Scientist: The target is the H-NS histone from Burkholderia: MSQYAKIKAQIAELQAQAEEARRREVEAVIAELQEKIVEYGLTAQDLGFAERARRGRPPKKGPLPPKYRDPKTGSTWSGRGKPPHWISGKNRDRFLID

The starting minibinder is: SMIPVDEAIRYILLAVAAEQAYDLRRQARFERRAGRYIDRIRNRKMRSDLRKILQALERFAEGDAEMARINRQNQ

Predicted starting complex, target first:
């Protein structure tokens, strides 16, 4: 291999290392932003990313943990707010998760 | 209201996507918009946190332009 070809190979390797470093730095920016999103208490809905998925139905009551589950559909409910139709007016104990 | 914080984060994410696509024109536009929303954030910690993140992303734009210049010189 000529000296010129060896130098060109070294340049290519340094360029590959630079691209990998760039990718790692972008990933660090994303990770830090995700940490701030959690720290600030923001959700995808707050940022406008989930509105299309929720258009045909009212949003669930916040990020509360589910307490009840409809065994036929798998839908869940936190027990807070207006009850869904599958549990409204019924014995809630039948739908408890656990 | 968290509207300036929400919009700043949204435009930072859009700028990251543009950077990954090597769309330097969109990246610069989204970074400028994010900066304007960051300036409107009243909470000093949130404003400082997001300013640092945006500055880190802006350094990529400078590096991308420098790499393009170097590649032209190697032709």
């Amino acid at each position: 291999m000529s000296q010129y070809a060896k130098i060109k190979a070294q340049i290519a390797e340094l360029q590959a290392q630079a691209e990998e470093a760039r990718r790692r730095e972008v990933e660090a920016v994303i990770a830090e932003l995700q940490e701030k999103i959690v720290e600030y208490g923001l959700t995808a809905q707050d940022l406008g990313f989930a509105e299309r998925a929720r258009r045909g139905r009212p949003p669930k009551k916040g990020p509360l943990p589910p307490k009840y589950r409809d065994p036929k559909t798998g839908s869940t409910w936190s027990g807070r707010g207006k009850p869904p139709h599958w549990i409204s007016g019924k014995n809630r104990d039948r739908f408890l998760i656990d | 209201s968290m509207i300036p914080v929400d919009e700043a984060i949204r435009y930072i994410l859009l700028a990251v996507a543009a950077e990954q696509a090597y769309d330097l024109r969109r990246q610069a536009r989204f970074e400028r918009r994010a900066g304007r929303y960051i300036d409107r954030i009243r909470n000093r910690k949130m404003r400082s946190d997001l300013r640092k993140i945006l500055q880190a992303l802006e350094r990529f734009a400078e590096g991308d332009a420098e790499m393009a210049r170097i590649n032209r010189q190697n032709q």

Colleague: All the structures and outcomes here are computed predictions about the interface, not measurements.

Scientist: What happens with K45V and I53R? Binder K45 forms a salt bridge with target E39 near the like-charged K36, and I53 rests against target E32 and L33.

Colleague: This mutant is expected to be a far weaker binder, with no reliable pose. Arginine may suit the nonpolar L33 contact poorly, but either change could be responsible.

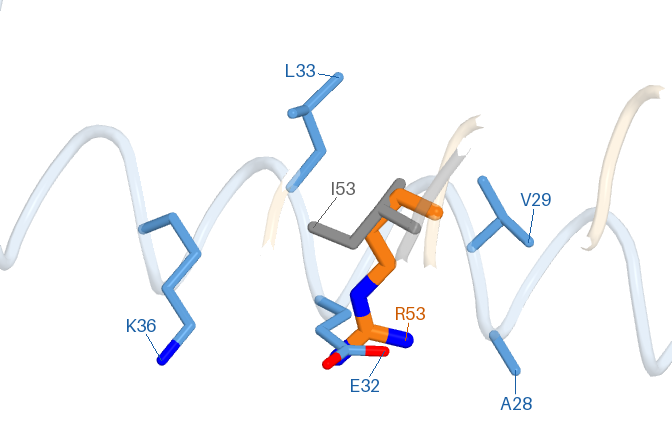
I53R overlaid on the earlier pose, with the old side chain gray, the new one orange, and target residues including E32 and L33 blue. Dashes in these pictures mark polar contacts in a single prediction; the text follows the consensus of the predictions, so the two can differ.

Scientist: And I12N, where helix 1 meets target L33?

Colleague: Expect a much weaker binder, again without a dependable placement. Asparagine may offer too little hydrocarbon to cover that leucine.

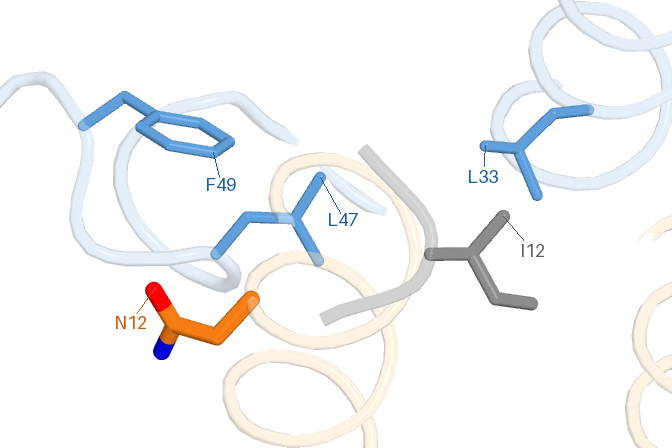
I12N overlaid on the earlier pose, beside target L33, L47 and F49.

Scientist: Further along, V16 touches target I30. What about V16F?

Colleague: Predicted binding is about the same. Phenylalanine reaches target V26 as well as I30, but the extra contact brings no clear benefit.

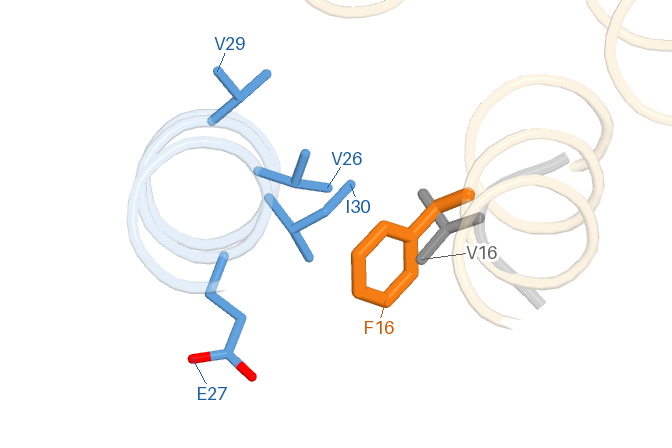
V16F with target V26, V29 and I30.

Scientist: How about R10E with D49E? R10 grazes target L47, G48 and F49. D49, in helix 3, salt-bridges target K36 and hydrogen-bonds to Y40, near the like-charged E39.

Colleague: A far weaker binder is expected, and no convincing pose emerges. Reversing one charge or lengthening the other side chain could each be disruptive.

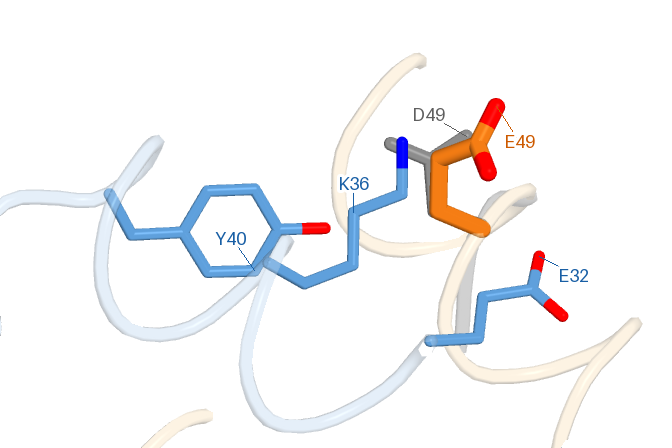
D49E overlaid on the earlier pose, near target E32, K36 and Y40.

Scientist: Near the binder's ends, M2 brushes target Y40 and L42, and N74 brushes target Q15. What do M2F and N74T do?

Colleague: They leave expected binding much as it was. Neither new residue keeps a consistent contact, suggesting both positions are peripheral.

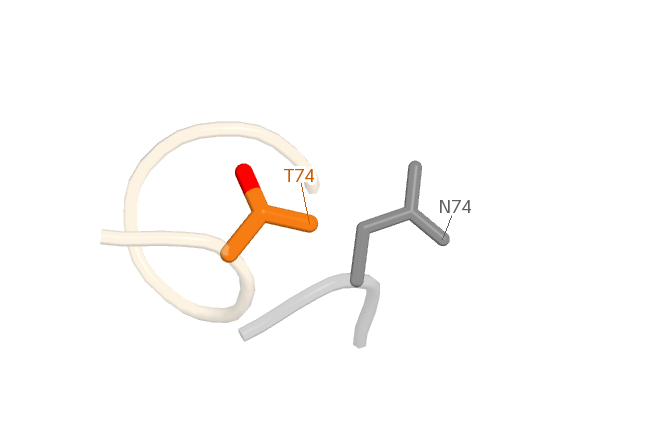
N74T, with the old binder overlaid on the new pose and no target residue close enough to draw.

Scientist: What about D49A alone, replacing the aspartate that bonds to target K36 and Y40?

Colleague: That is expected to be a much weaker binder, with no trustworthy pose. Alanine can make neither the salt bridge nor the hydrogen bond, so those probably anchor helix 3.

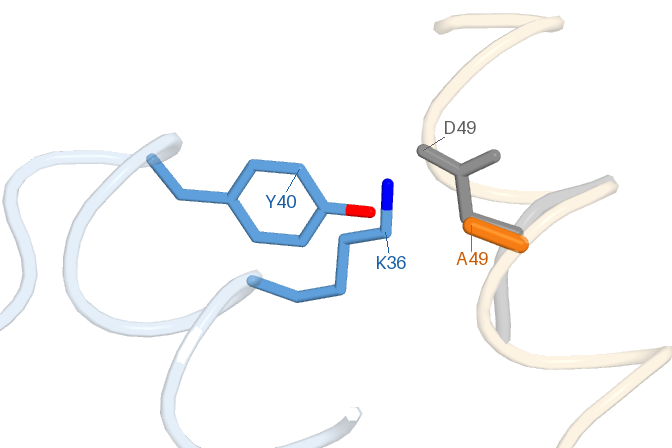
D49A overlaid on the earlier pose, beside target K36 and Y40.

Scientist: D6, in helix 1, lightly touches target L42, D46 and L47. How does D6A compare with the start?

Colleague: It is expected to be a far stronger binder and becomes the best design so far. Alanine skims the same residues, while binder M2 now packs against target L42, and R10 against target L47. Removing an acid probably relieves repulsion from D46 and better suits the leucines.

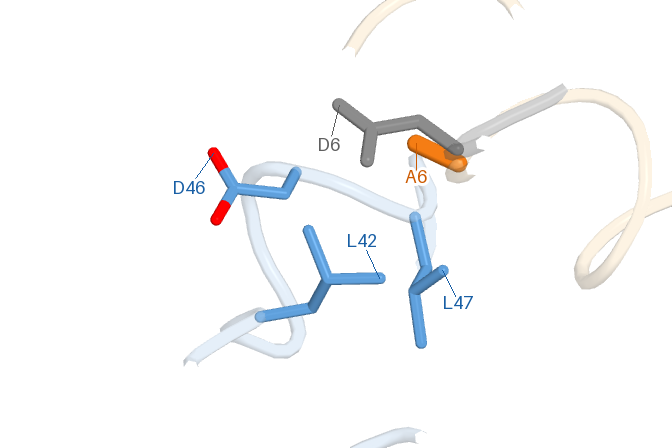
D6A near target L42, D46 and L47, with the old binder overlaid on the new pose.

Scientist: Keeping D6A, what does I3F do? I3 has no lasting target contact.

Colleague: Expected binding hardly moves. Phenylalanine finds no steady partner either.

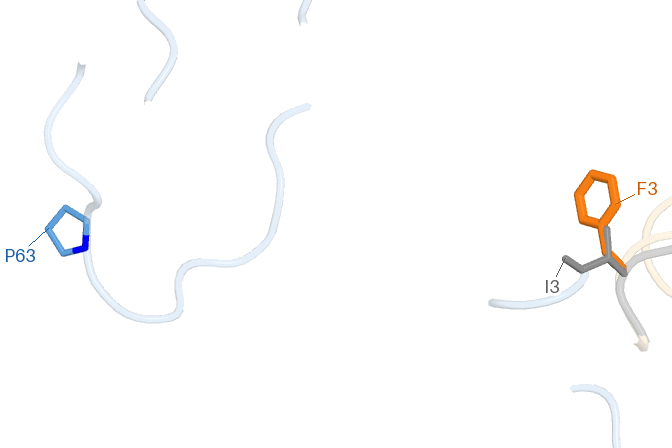
I3F with target P63.

Scientist: And E7V with K45S? E7 makes no regular contact, while K45 pairs with target E39 near K36.

Colleague: The mutant is expected to bind about equally well, so neither change is kept. Neither new residue engages the target. The salt bridge seems dispensable, perhaps because repulsion from K36 disappears with it.

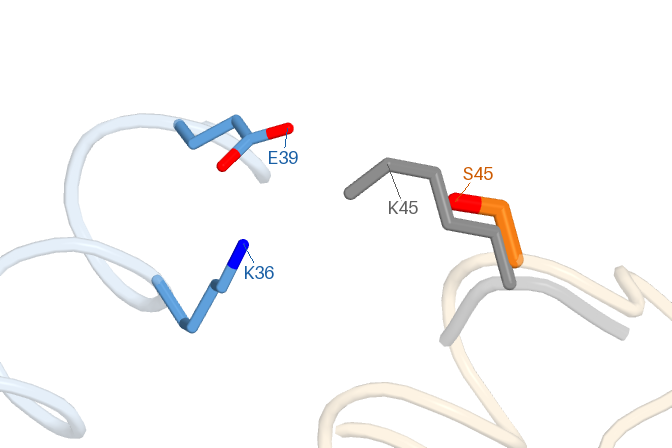
K45S with target K36 and E39.

Scientist: Suppose E7R comes with E19I. Binder E19 holds target R22 through a salt bridge and a backbone hydrogen bond.

Colleague: Together they give an expected stronger binder, now the best design so far. R7 has no stable contact, and I19 retains only the backbone bond. Binder L57 gains target V29, F60 trades V29 for R22, and N71 hydrogen-bonds to target Q15, while I9 loses target L33. The helices may settle more favorably, though neither change can be credited alone.

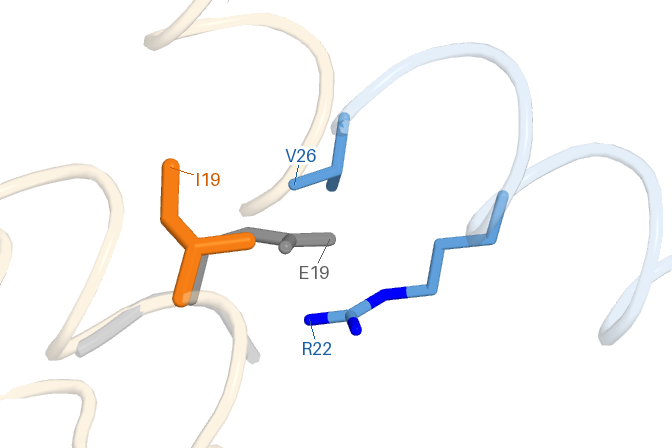
E19I with target R22 and V26.

Scientist: On that design, R10 lies against target F49. What about R10K?

Colleague: No real difference in binding is predicted. Lysine also lies against F49, plausibly using a similar hydrocarbon stem. R10 stays.

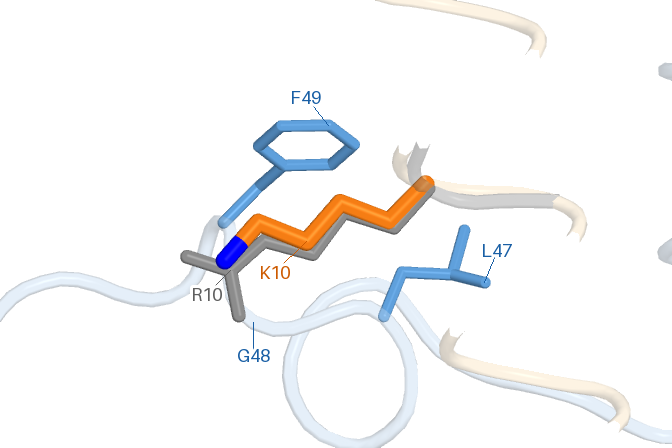
R10K with target L47, G48 and F49.

Scientist: And R10K together with Y22G? Y22, in a binder loop, leans on target R22.

Colleague: This one is expected to be a weaker binder. K10 keeps target F49, but G22 loses hold of the target. Since R10K alone is neutral, Y22G is the likely cause, through lost ring packing or a floppier loop.

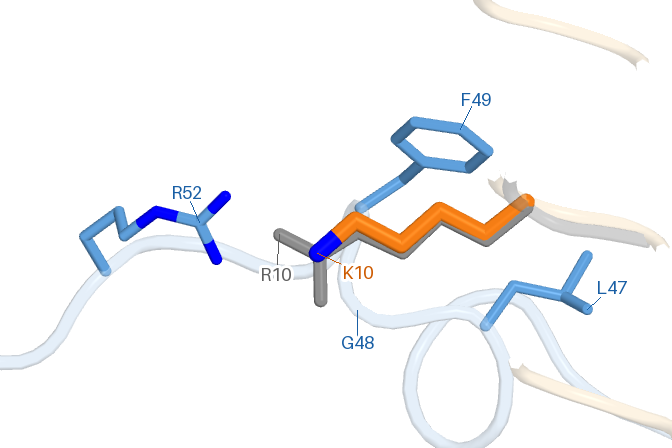
R10K with target L47, G48, F49 and R52.

Scientist: What of I19S and Q20Y? I19 has its backbone bond to target R22, and Q20 sits against target V26.

Colleague: The prediction is a weaker binder. Serine keeps the backbone bond and adds another hydrogen bond to R22, but Y20 leaves V26 and only grazes R22. Binder L57 also loses target V29. The lost packing may outweigh the added bond.

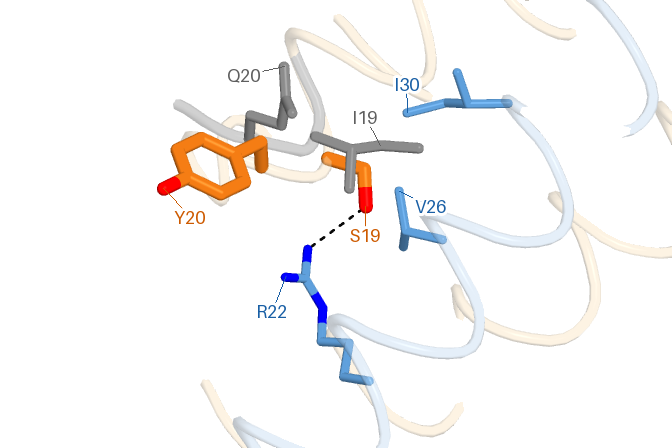
I19S and Q20Y with target R22, V26 and I30.

Scientist: How does D49A fare alongside I53L? D49 bonds to target K36 and Y40, and I53 contacts target E32 and L33.

Colleague: The pair is expected to make a weaker binder. L53 adds target V29, but A49 scarcely reaches K36. Amid other shifts, binder V5 and I9 lose target Y40 while M2 gains it. As with D49A alone, the missing polar bonds are the likely cost.

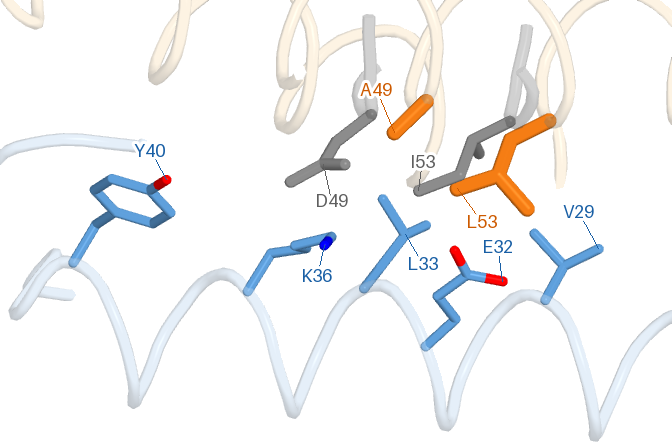
I53L and D49A with target V29, E32, L33, K36 and Y40.

Scientist: What about I19W and M46W? I19 bonds to target R22, and M46, in helix 3, meets target Y40.

Colleague: A weaker binder is expected. W19 keeps the backbone bond and packs against target R22 and V26, and W46 still meets Y40, but binder L57 loses target V29. Either bulky ring might disturb how the helices sit.

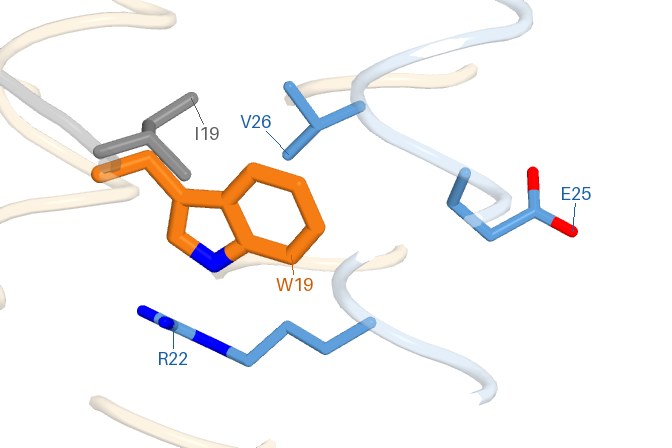
I19W with target R22, E25 and V26.

Scientist: And I12E with Q55R? I12 touches target L33, while Q55, in helix 3, has no steady partner on the target.

Colleague: This mutant is expected to be a stronger binder, and both changes stay. E12 still packs against L33, and R55 makes no persistent contact. Glutamate's longer stem may preserve packing that asparagine cannot, although the surrounding design differs too. The contacts don't explain the gain.

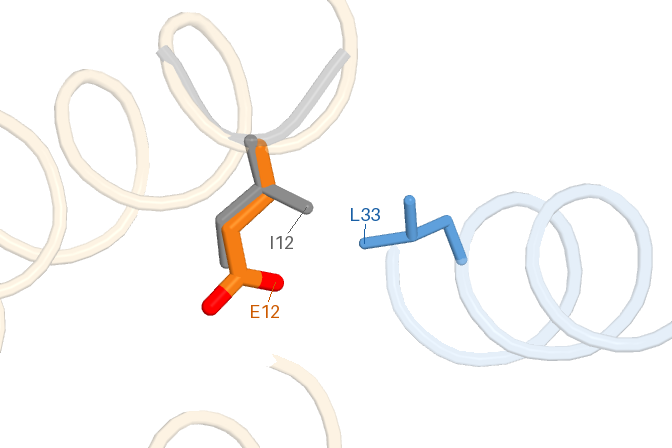
I12E with target L33.

Scientist: Which design is best overall?

Colleague: That one, carrying D6A, E7R, I12E, E19I and Q55R. It is expected to be a far stronger binder than the start: SMIPVARAIRYELLAVAAIQAYDLRRQARFERRAGRYIDRIRNRKMRSDLRKILRALERFAEGDAEMARINRQNQ

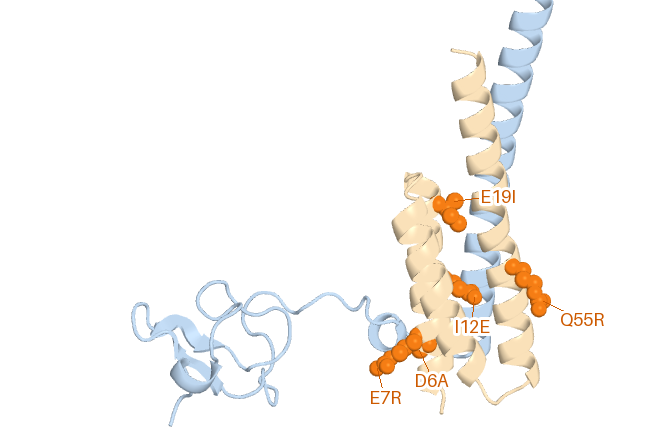
The final complex, with the target pale blue, the binder pale orange, and side chains that differ from the start as orange spheres.

Scientist: So what does this target want from a binder?

Colleague: The predictions favor a largely nonpolar face with polar anchors. Binder V5, I9, L13, L14 and V16 in helix 1, with M46, L50, I53, L57 and F60 in helix 3, cover the target's hydrophobic residues from V26 to F49. Position 6 does better with small, neutral alanine beside target D46, and position 49 with aspartate for target K36 and Y40.

Around target R22, they favor the binder's Y22 ring and a backbone bond from I19, with D64 supplying a salt bridge. Position 10 accepts arginine or lysine against target F49, and position 12 seems to need enough hydrocarbon to meet target L33.

They argue against asparagine at 12, glycine at 22 and alanine at 49. The pairs K45V with I53R, R10E with D49E, I19S with Q20Y, and I19W with M46W are also disfavored, though the blame within each remains uncertain.